Side-chain changes in a minibinder against an alphaproteobacterial response regulator

An arginine stood out at the edge of a leucine-rich, largely helical patch on the target, a response regulator from Alphaproteobacteria. A 67-residue minibinder was modelled against this patch, facing it with its first and third helices. Every structure and outcome described here reflects how a predictive model saw the interface, and none was measured in a laboratory.

Target sequence: MARVLVVEDDEAVRDYVSRVLTMHGHSILLAHDGAEAVEQMNAHHFDLLISDIAMPVMDGISLALKVRASRPHVPIILMTGYANERQRAHNLSLLIEGLITKPFTMEQLLSEVGNALKASRERQAKKGDDDGDLMPQSSESQDGMVSSASNSSSD

Starting binder: SYNFDEKDKEKIREILYELSKKGPKNEKEILAVVEEKVKGMSKEQRAAIIAYFRDNAEDFVRFVKSQ

Structure prediction before any mutation:
């Protein structure tokens, strides 16, 4: 249904998000940090970014702003921990499609993903600019390549 | 407290792209780019967008340095 770039340095959270979204028909690109996420962005098209905020080297806010600048139609969901990031995330949530507080349920994750994708489709329909952001790549080899990239080459 | 519609958000995205291209190094240079990009907008819209970049300058400085 959508190709989702998931950026999270915590293996348990990364695996959980990946499993939930795969069960609901999404393809997953994985990254462990912002640098790996940029590599995935440069190599692949994606329809949605989900990123943790608190990451080493390049935090999720910087990554989100980079995606917003270079991929204007790609919706962005940020995941935040409890504490000190909330005000930063709240101030910047106006530029993103979702902000999820950890811990979260499967229902919360799926609702935010659905809302973000719907909002993105509605923006593109109004502009008539859907020729580059939603790649109609119905090829199963593309989906298989994404799975291979997340399993083997990301290590 | 910011009430940006989709047109305002589009302008902010355009500004982010310009910041990534020009590579300003600090808040002052960032705000100079912002002020230039909003010149054609209403006084109220300009003030709101400039304030947004000023109020969140630390994150925008980190963004440009991460380029």
């Amino acid at each position: 249904m959508a190709r989702v770039l998931v950026v999270e340095d915590d293996e348990a959270v990364r695996d959980y998000v990946s499993r939930v979204l795969t069960m609901h028909g999404h393809s997953i690109l994985l990254a462990h940090d912002g640098a790996e996420a940029v590599e995935q962005m440069n190599a692949h098209h994606f329809d949605l970014l989900i990123s943790d905020i608190a990451m080493p080297v390049m935090d999720g806010i910087s990554l989100a702003l980079k995606v917003r600048a270079s991929r204007p139609h790609v919706p962005i969901i940020l995941m935040t921990g409890y504490a000190n990031e909330r005000q930063r995330a709240h101030n910047l949530s106006l530029l993103i499609e979702g902000l999820i507080t950890k811990p979260f349920t499967m229902e919360q994750l799926l609702s935010e993903v659905g809302n973000a994708l719907k909002a993105s489709r509605e923006r593109q329909a109004k502009k008539g600019d859907d020729d580059g952001d939603l790649m109609p790549q119905s090829s199963e080899s593309q989906d298989g390549m994404v799975s291979s990239a997340s399993n083997s080459s990301s290590d | 407290s910011y009430n940006f519609d989709e047109k305002d958000k589009e302008k902010i995205r355009e500004i982010l792209y310009e910041l990534s291209k020009k590579g300003p190094k600090n808040e002052k240079e960032i705000l100079a780019v912002v002020e230039e990009k909003v010149k054609g907008m209403s006084k109220e819209q300009r003030a709101a967008i400039i304030a947004y970049f000023r109020d969140n300058a630390e994150d925008f400085v980190r963004f440009v340095k991460s380029q």

Each variant was made from the template, meaning the best design up to that point. All mutations were in the binder.

The mutation F60L was strongly disfavored by the calculation. In helix 3, F60 had rested against target L65 and L92, and with leucine the binder could not be placed reliably. The smaller side chain probably filled the space between those leucines less well.

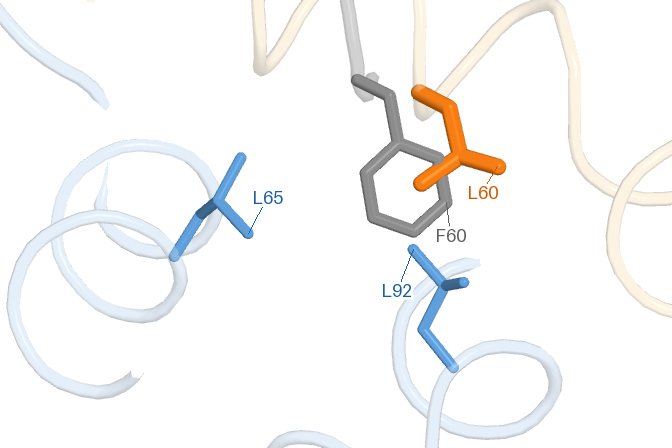
F60L beside target L65 and L92, with the old side chain in gray, the new one in orange and target residues in blue. Here and below, any dashes link polar atoms that lie close in one sampled model; the text goes by what most predictions agree on, which may be fewer bonds.

Combining Y17F, Y52I and F60L was also strongly disfavored and gave no dependable pose. Y17, in helix 1, had only grazed target A69, whereas Y52, in helix 3, had touched target L95 and hydrogen-bonded to the N91 backbone. F60L alone could have accounted for the result.

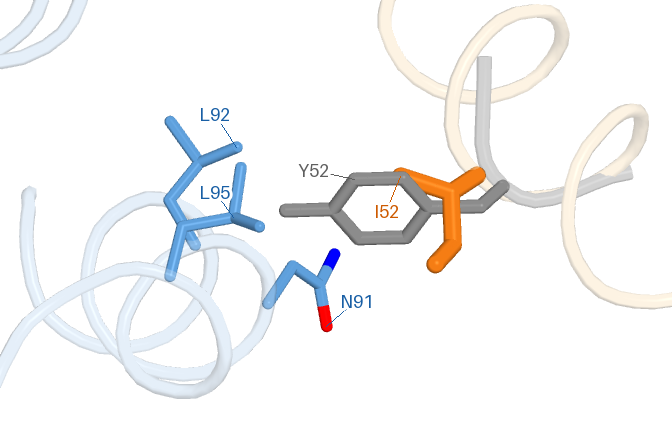
Y52I, overlaid on the earlier pose, with target N91, L92 and L95.

The calculation heavily disfavored E10Q, R62D and S66L together, leaving the binder's placement uncertain. E10 and R62 had formed salt bridges with target K127 and D59, respectively, while the loop residue S66 had brushed target M58 and S62. An aspartate at 62 may have repelled target D59, but no mutation was isolated.

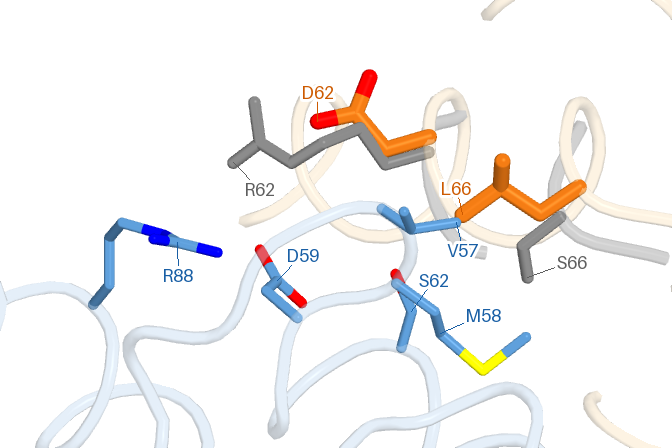
S66L and R62D, overlaid on the earlier pose, with target M58, D59, S62 and R88.

Y52F was favored, and this variant became the template. Removing the hydroxyl cost the hydrogen bond to the target N91 backbone, but the ring now met target L92 and L94 as well as L95. Elsewhere, binder I12, N56 and R62 lost their respective links to target L95, N91 and D59. Seating a nonpolar ring among the leucines apparently outweighed these losses.

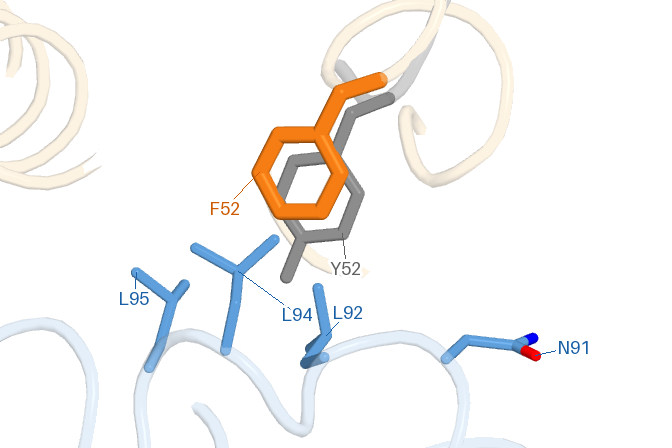
Y52F among target N91, L92, L94 and L95.

F4I was neither favored nor disfavored, so F4 was retained. Either side chain in this N-terminal loop lay against target L94, suggesting that the contact did not require an aromatic ring.

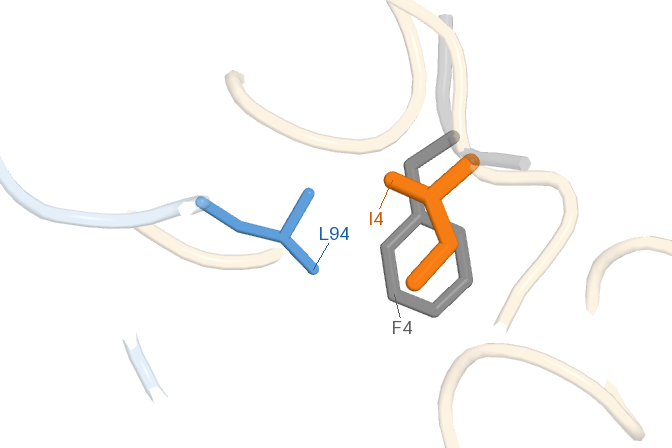
F4I next to target L94.

A variant carrying K11R, D59E and F63M was favored by the calculation and replaced the template. Position 11, in helix 1, made no lasting target contact in either form. In helix 3, E59 kept the salt bridge to target R88 and the contact with L92, but left I61. M63 preserved the packing against target L65 and K66, adding S62 and a backbone hydrogen bond to K66. Meanwhile, binder F60 lost target L92, and binder Q67 lost its hydrogen bond to K66. The more flexible side chains may have fitted better, although this variant could not apportion the credit.

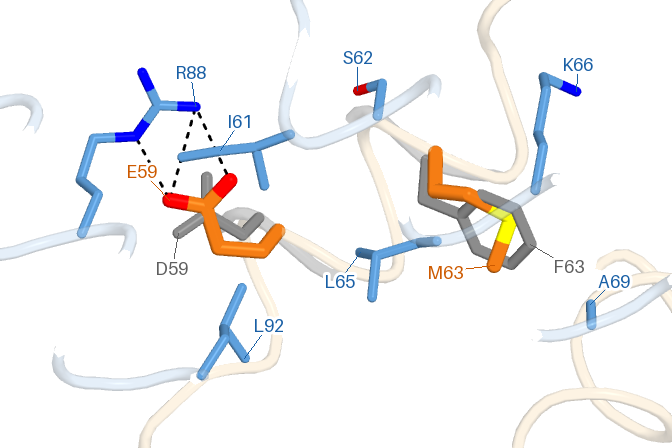
D59E and F63M with target I61, S62, L65, K66, R88 and L92.

The reversion E59D was disfavored. Aspartate still paired with target R88 and touched L92, and it regained I61, while binder R13 picked up target P72. Added contacts thus did not ensure a better design. Glutamate's extra methylene perhaps let its carboxylate meet R88 with better geometry.

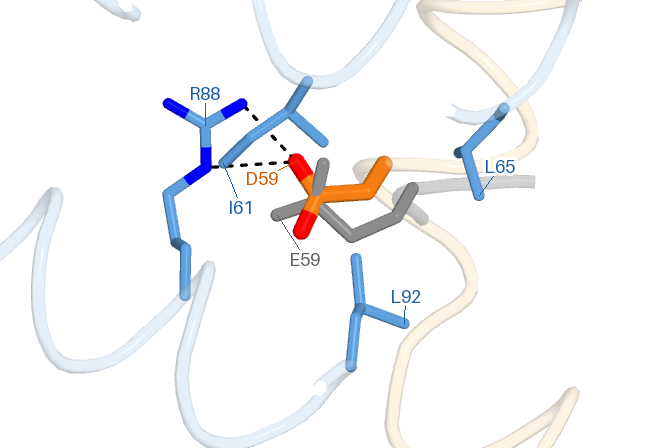
E59D with target I61, L65, R88 and L92.

The calculation also disfavored F52I. The ring had covered target L92 and L94 in the template, but isoleucine reached only L94, and a renewed contact between binder I12 and target L95 did not compensate. Hydrophobicity alone seemed insufficient here without the breadth of a ring.

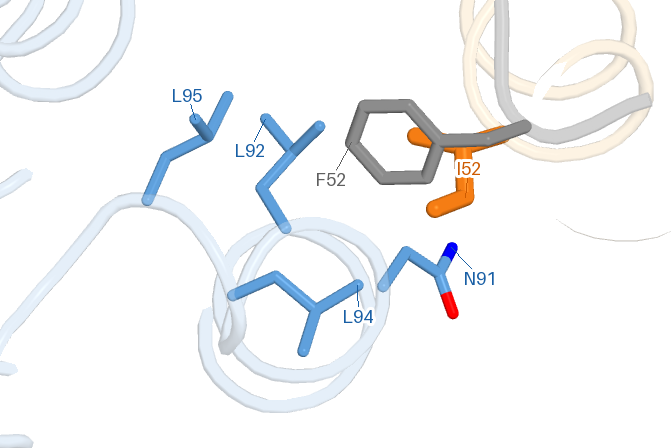
F52I facing target N91, L92, L94 and L95.

Together, I12L, Y17F and E59D were strongly disfavored. In helix 1, position 12 still met target L94 and position 17 still skimmed A69, while the aspartate made the same contacts as in the single reversion. The penalty exceeded that of E59D alone, for reasons the contacts did not reveal.

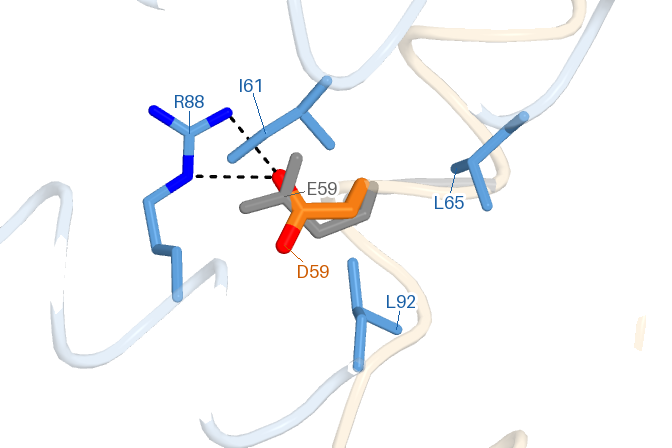
E59D in the triple variant, with target I61, L65, R88 and L92.

The calculation was indifferent to E10S, and the template stood. Neither residue at this helix 1 position held a steady target contact, so the salt bridge to K127 seen in the starting design was no longer there to lose.

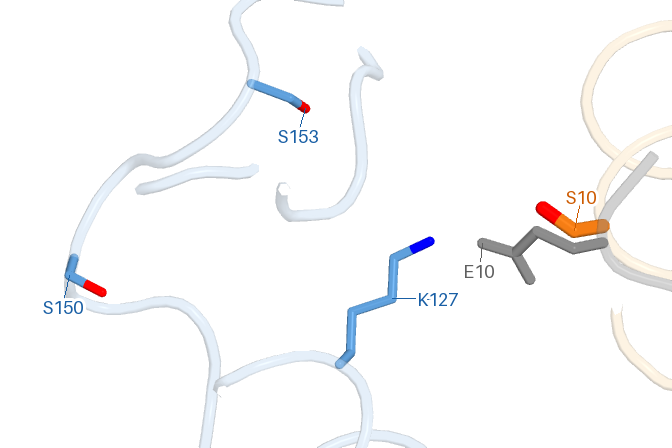
E10S with target K127, S150 and S153.

The set E6P, F52Y and F60H was sharply disfavored, and no reliable complex emerged. E6 had made no stable contact, but F52 had lain against target L92 and L94, and F60 against L65. More polar rings probably suited these leucines poorly, and proline may also have disturbed helix 1.

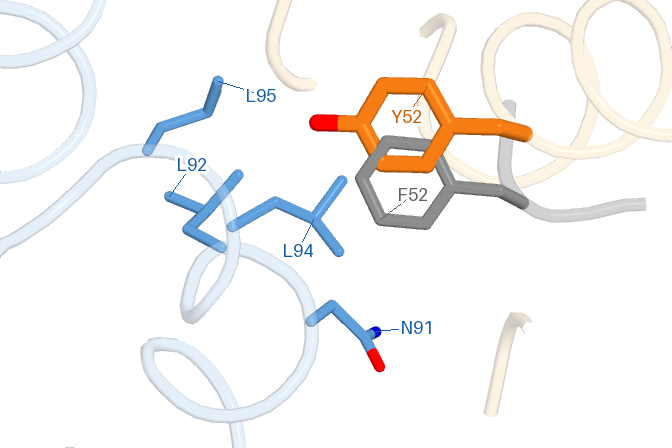
F52Y in the triple variant, with target N91, L92, L94 and L95.

On its own, Y17F made no appreciable difference and was not carried forward. Both rings only glanced off target A69. This hinted that the extra penalty of the earlier variant with I12L, Y17F and E59D arose from I12L or from the combination.

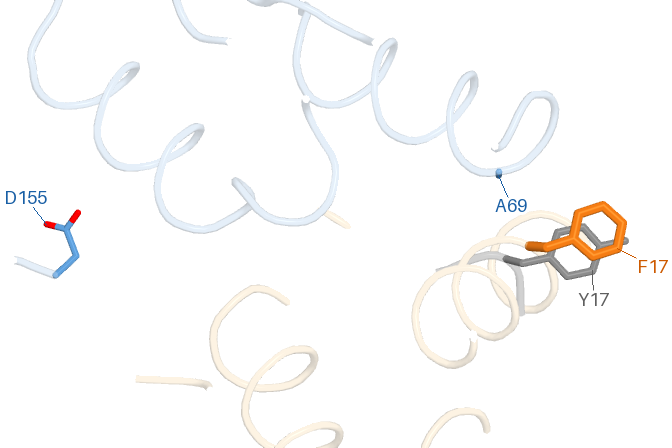
Y17F with target A69 and D155.

E59V was strongly disfavored by the calculation. Glutamate had paired with target R88 while leaning on L92, and with valine the binder had no well-defined pose. Loss of the charge was a likely cause, possibly compounded by the poor fit of a β-branched residue in a helix.

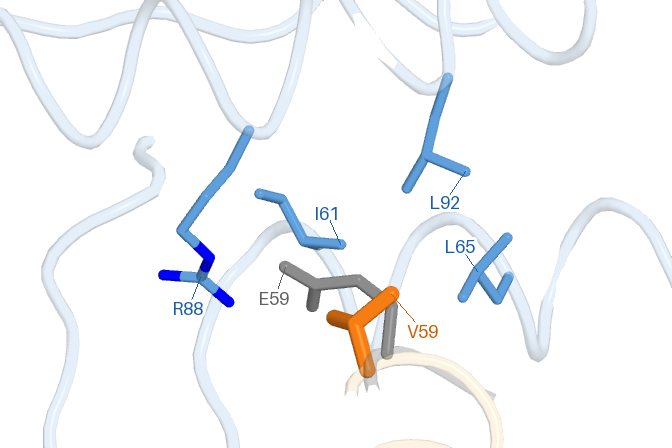
E59V, overlaid on the earlier pose, with target I61, L65, R88 and L92.

The calculation favored R13I, which entered the template. Both side chains at this helix 1 position lay against target R68, so the contacts alone did not explain the gain. In the starting design, however, R13 had been close to the like charges of target R68 and R123. Isoleucine plausibly kept the packing while removing a positive charge from a basic neighborhood.

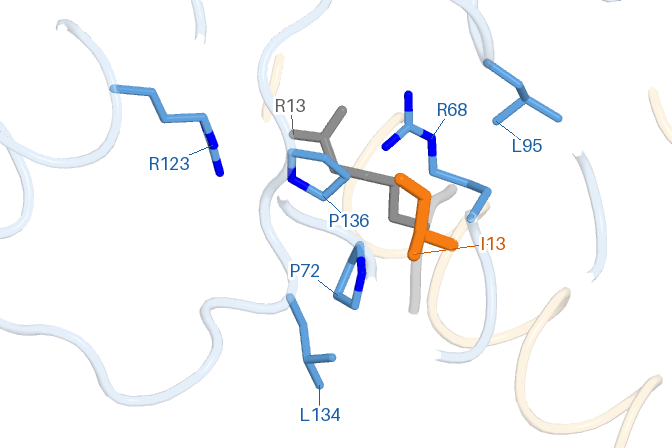
R13I with target R68, P72, L95, R123, L134 and P136.

A57S was disfavored by a wide margin. Neither residue at this helix 3 position engaged the target steadily, yet the binder shifted its pose. Direct contacts offered no explanation, though serine may have unsettled the helix or the binder's own packing.

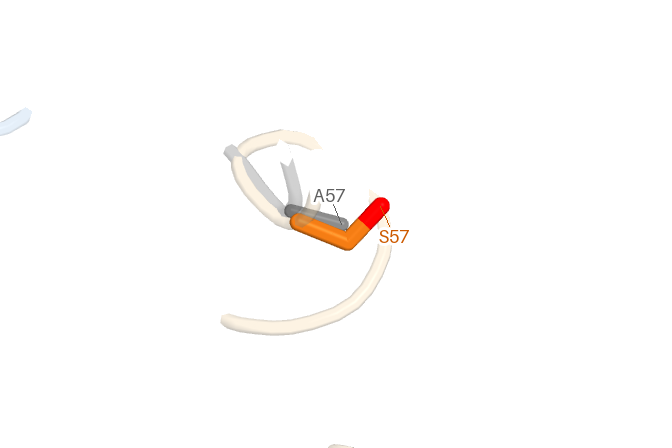
A57S with the old binder overlaid on the new pose and no target residue near enough to draw.

Made singly, F52Y was strongly disfavored. Phenylalanine had reached target L92, L94 and L95, whereas tyrosine kept only L94. The pose moved, parting binder I12 from target L94 and binder M63 from target S62. Like the earlier gain from Y52F, this suggested that a hydroxyl was poorly accommodated among the leucines.

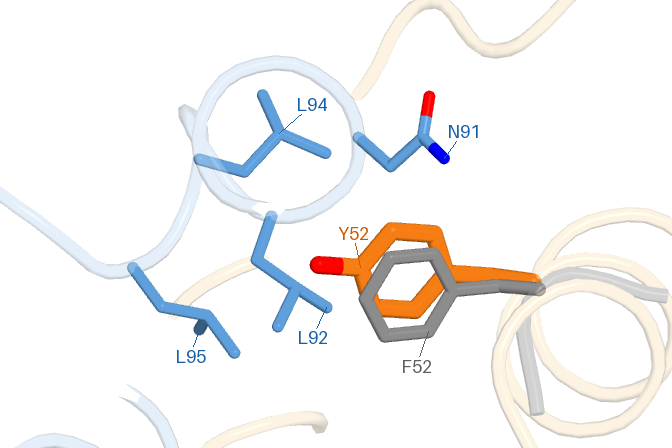
F52Y against target N91, L92, L94 and L95.

The calculation heavily disfavored M63E. Methionine had lain across target S62, L65 and K66, and with glutamate no trustworthy pose was found. Although target K66 offered an opposite charge, pressing a carboxylate against L65 probably cost more than such a pairing could repay.

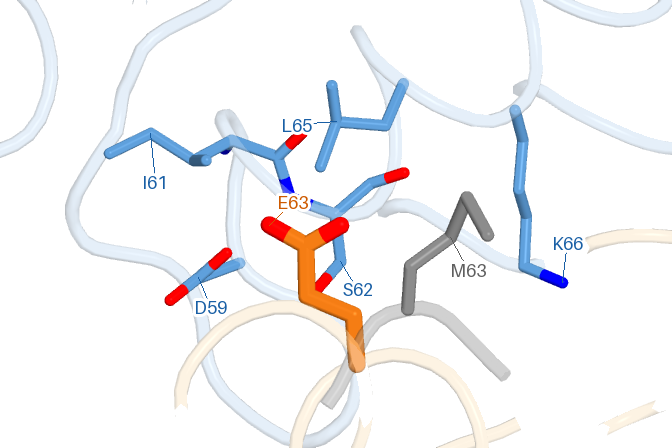
M63E, overlaid on the earlier pose, with target D59, I61, S62, L65 and K66.

A variant with K9E, E10Y and Y17I was strongly disfavored and could not be positioned with confidence. In helix 1, K9 had lacked a steady partner, while E10 and Y17 had only brushed target L134 and A69, respectively. Such marginal contacts did not explain the loss, and no single mutation could be blamed.

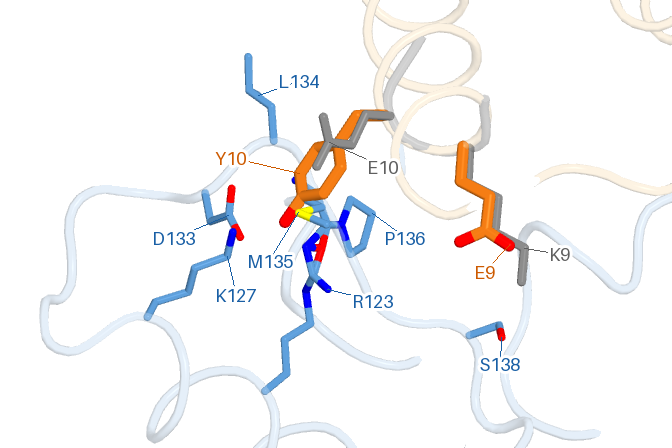
K9E and E10Y, overlaid on the earlier pose, with target R123, K127, D133, L134 and M135.

The best design overall therefore carried K11R, R13I, Y52F, D59E and F63M. It was strongly favored over the starting binder, and its interface was predicted with confidence.

Final binder: SYNFDEKDKERIIEILYELSKKGPKNEKEILAVVEEKVKGMSKEQRAAIIAFFRDNAEEFVRMVKSQ

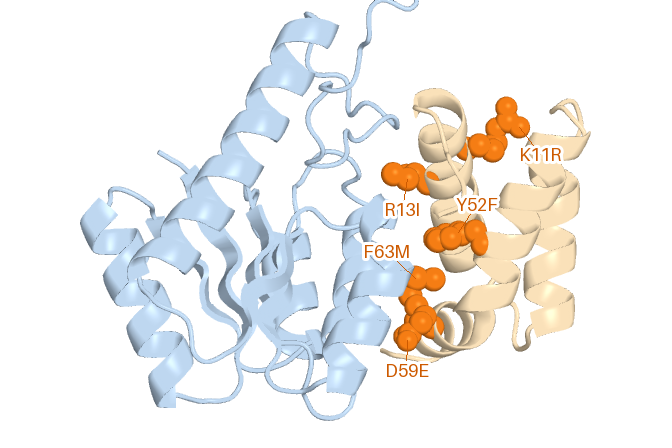
The final complex, with the target in pale blue, the binder in pale orange and side chains that differ from the start as orange spheres.

Taken together, the predictions favored a mostly nonpolar interface carried by helix 3, with a salt bridge at its edge. They preferred phenylalanine at binder position 52 against target L92, L94 and L95, phenylalanine at 60 against L65, and glutamate at 59 to pair with R88. Methionine at 63 suited the surface formed by target S62, L65 and K66, although its advantage over phenylalanine was never isolated. On helix 1, isoleucine was favored over arginine at 13 beside target R68. Binder F4 and I12 covered target L94, and L16, which was never varied, lay against L65, R68 and A69.

The predictions tolerated F4I, E10S and Y17F individually. They argued against tyrosine or isoleucine at 52, leucine at 60, a shorter acid or valine at 59, and glutamate at 63. They also favored keeping alanine over serine at 57, even though that position made no steady contact with the target.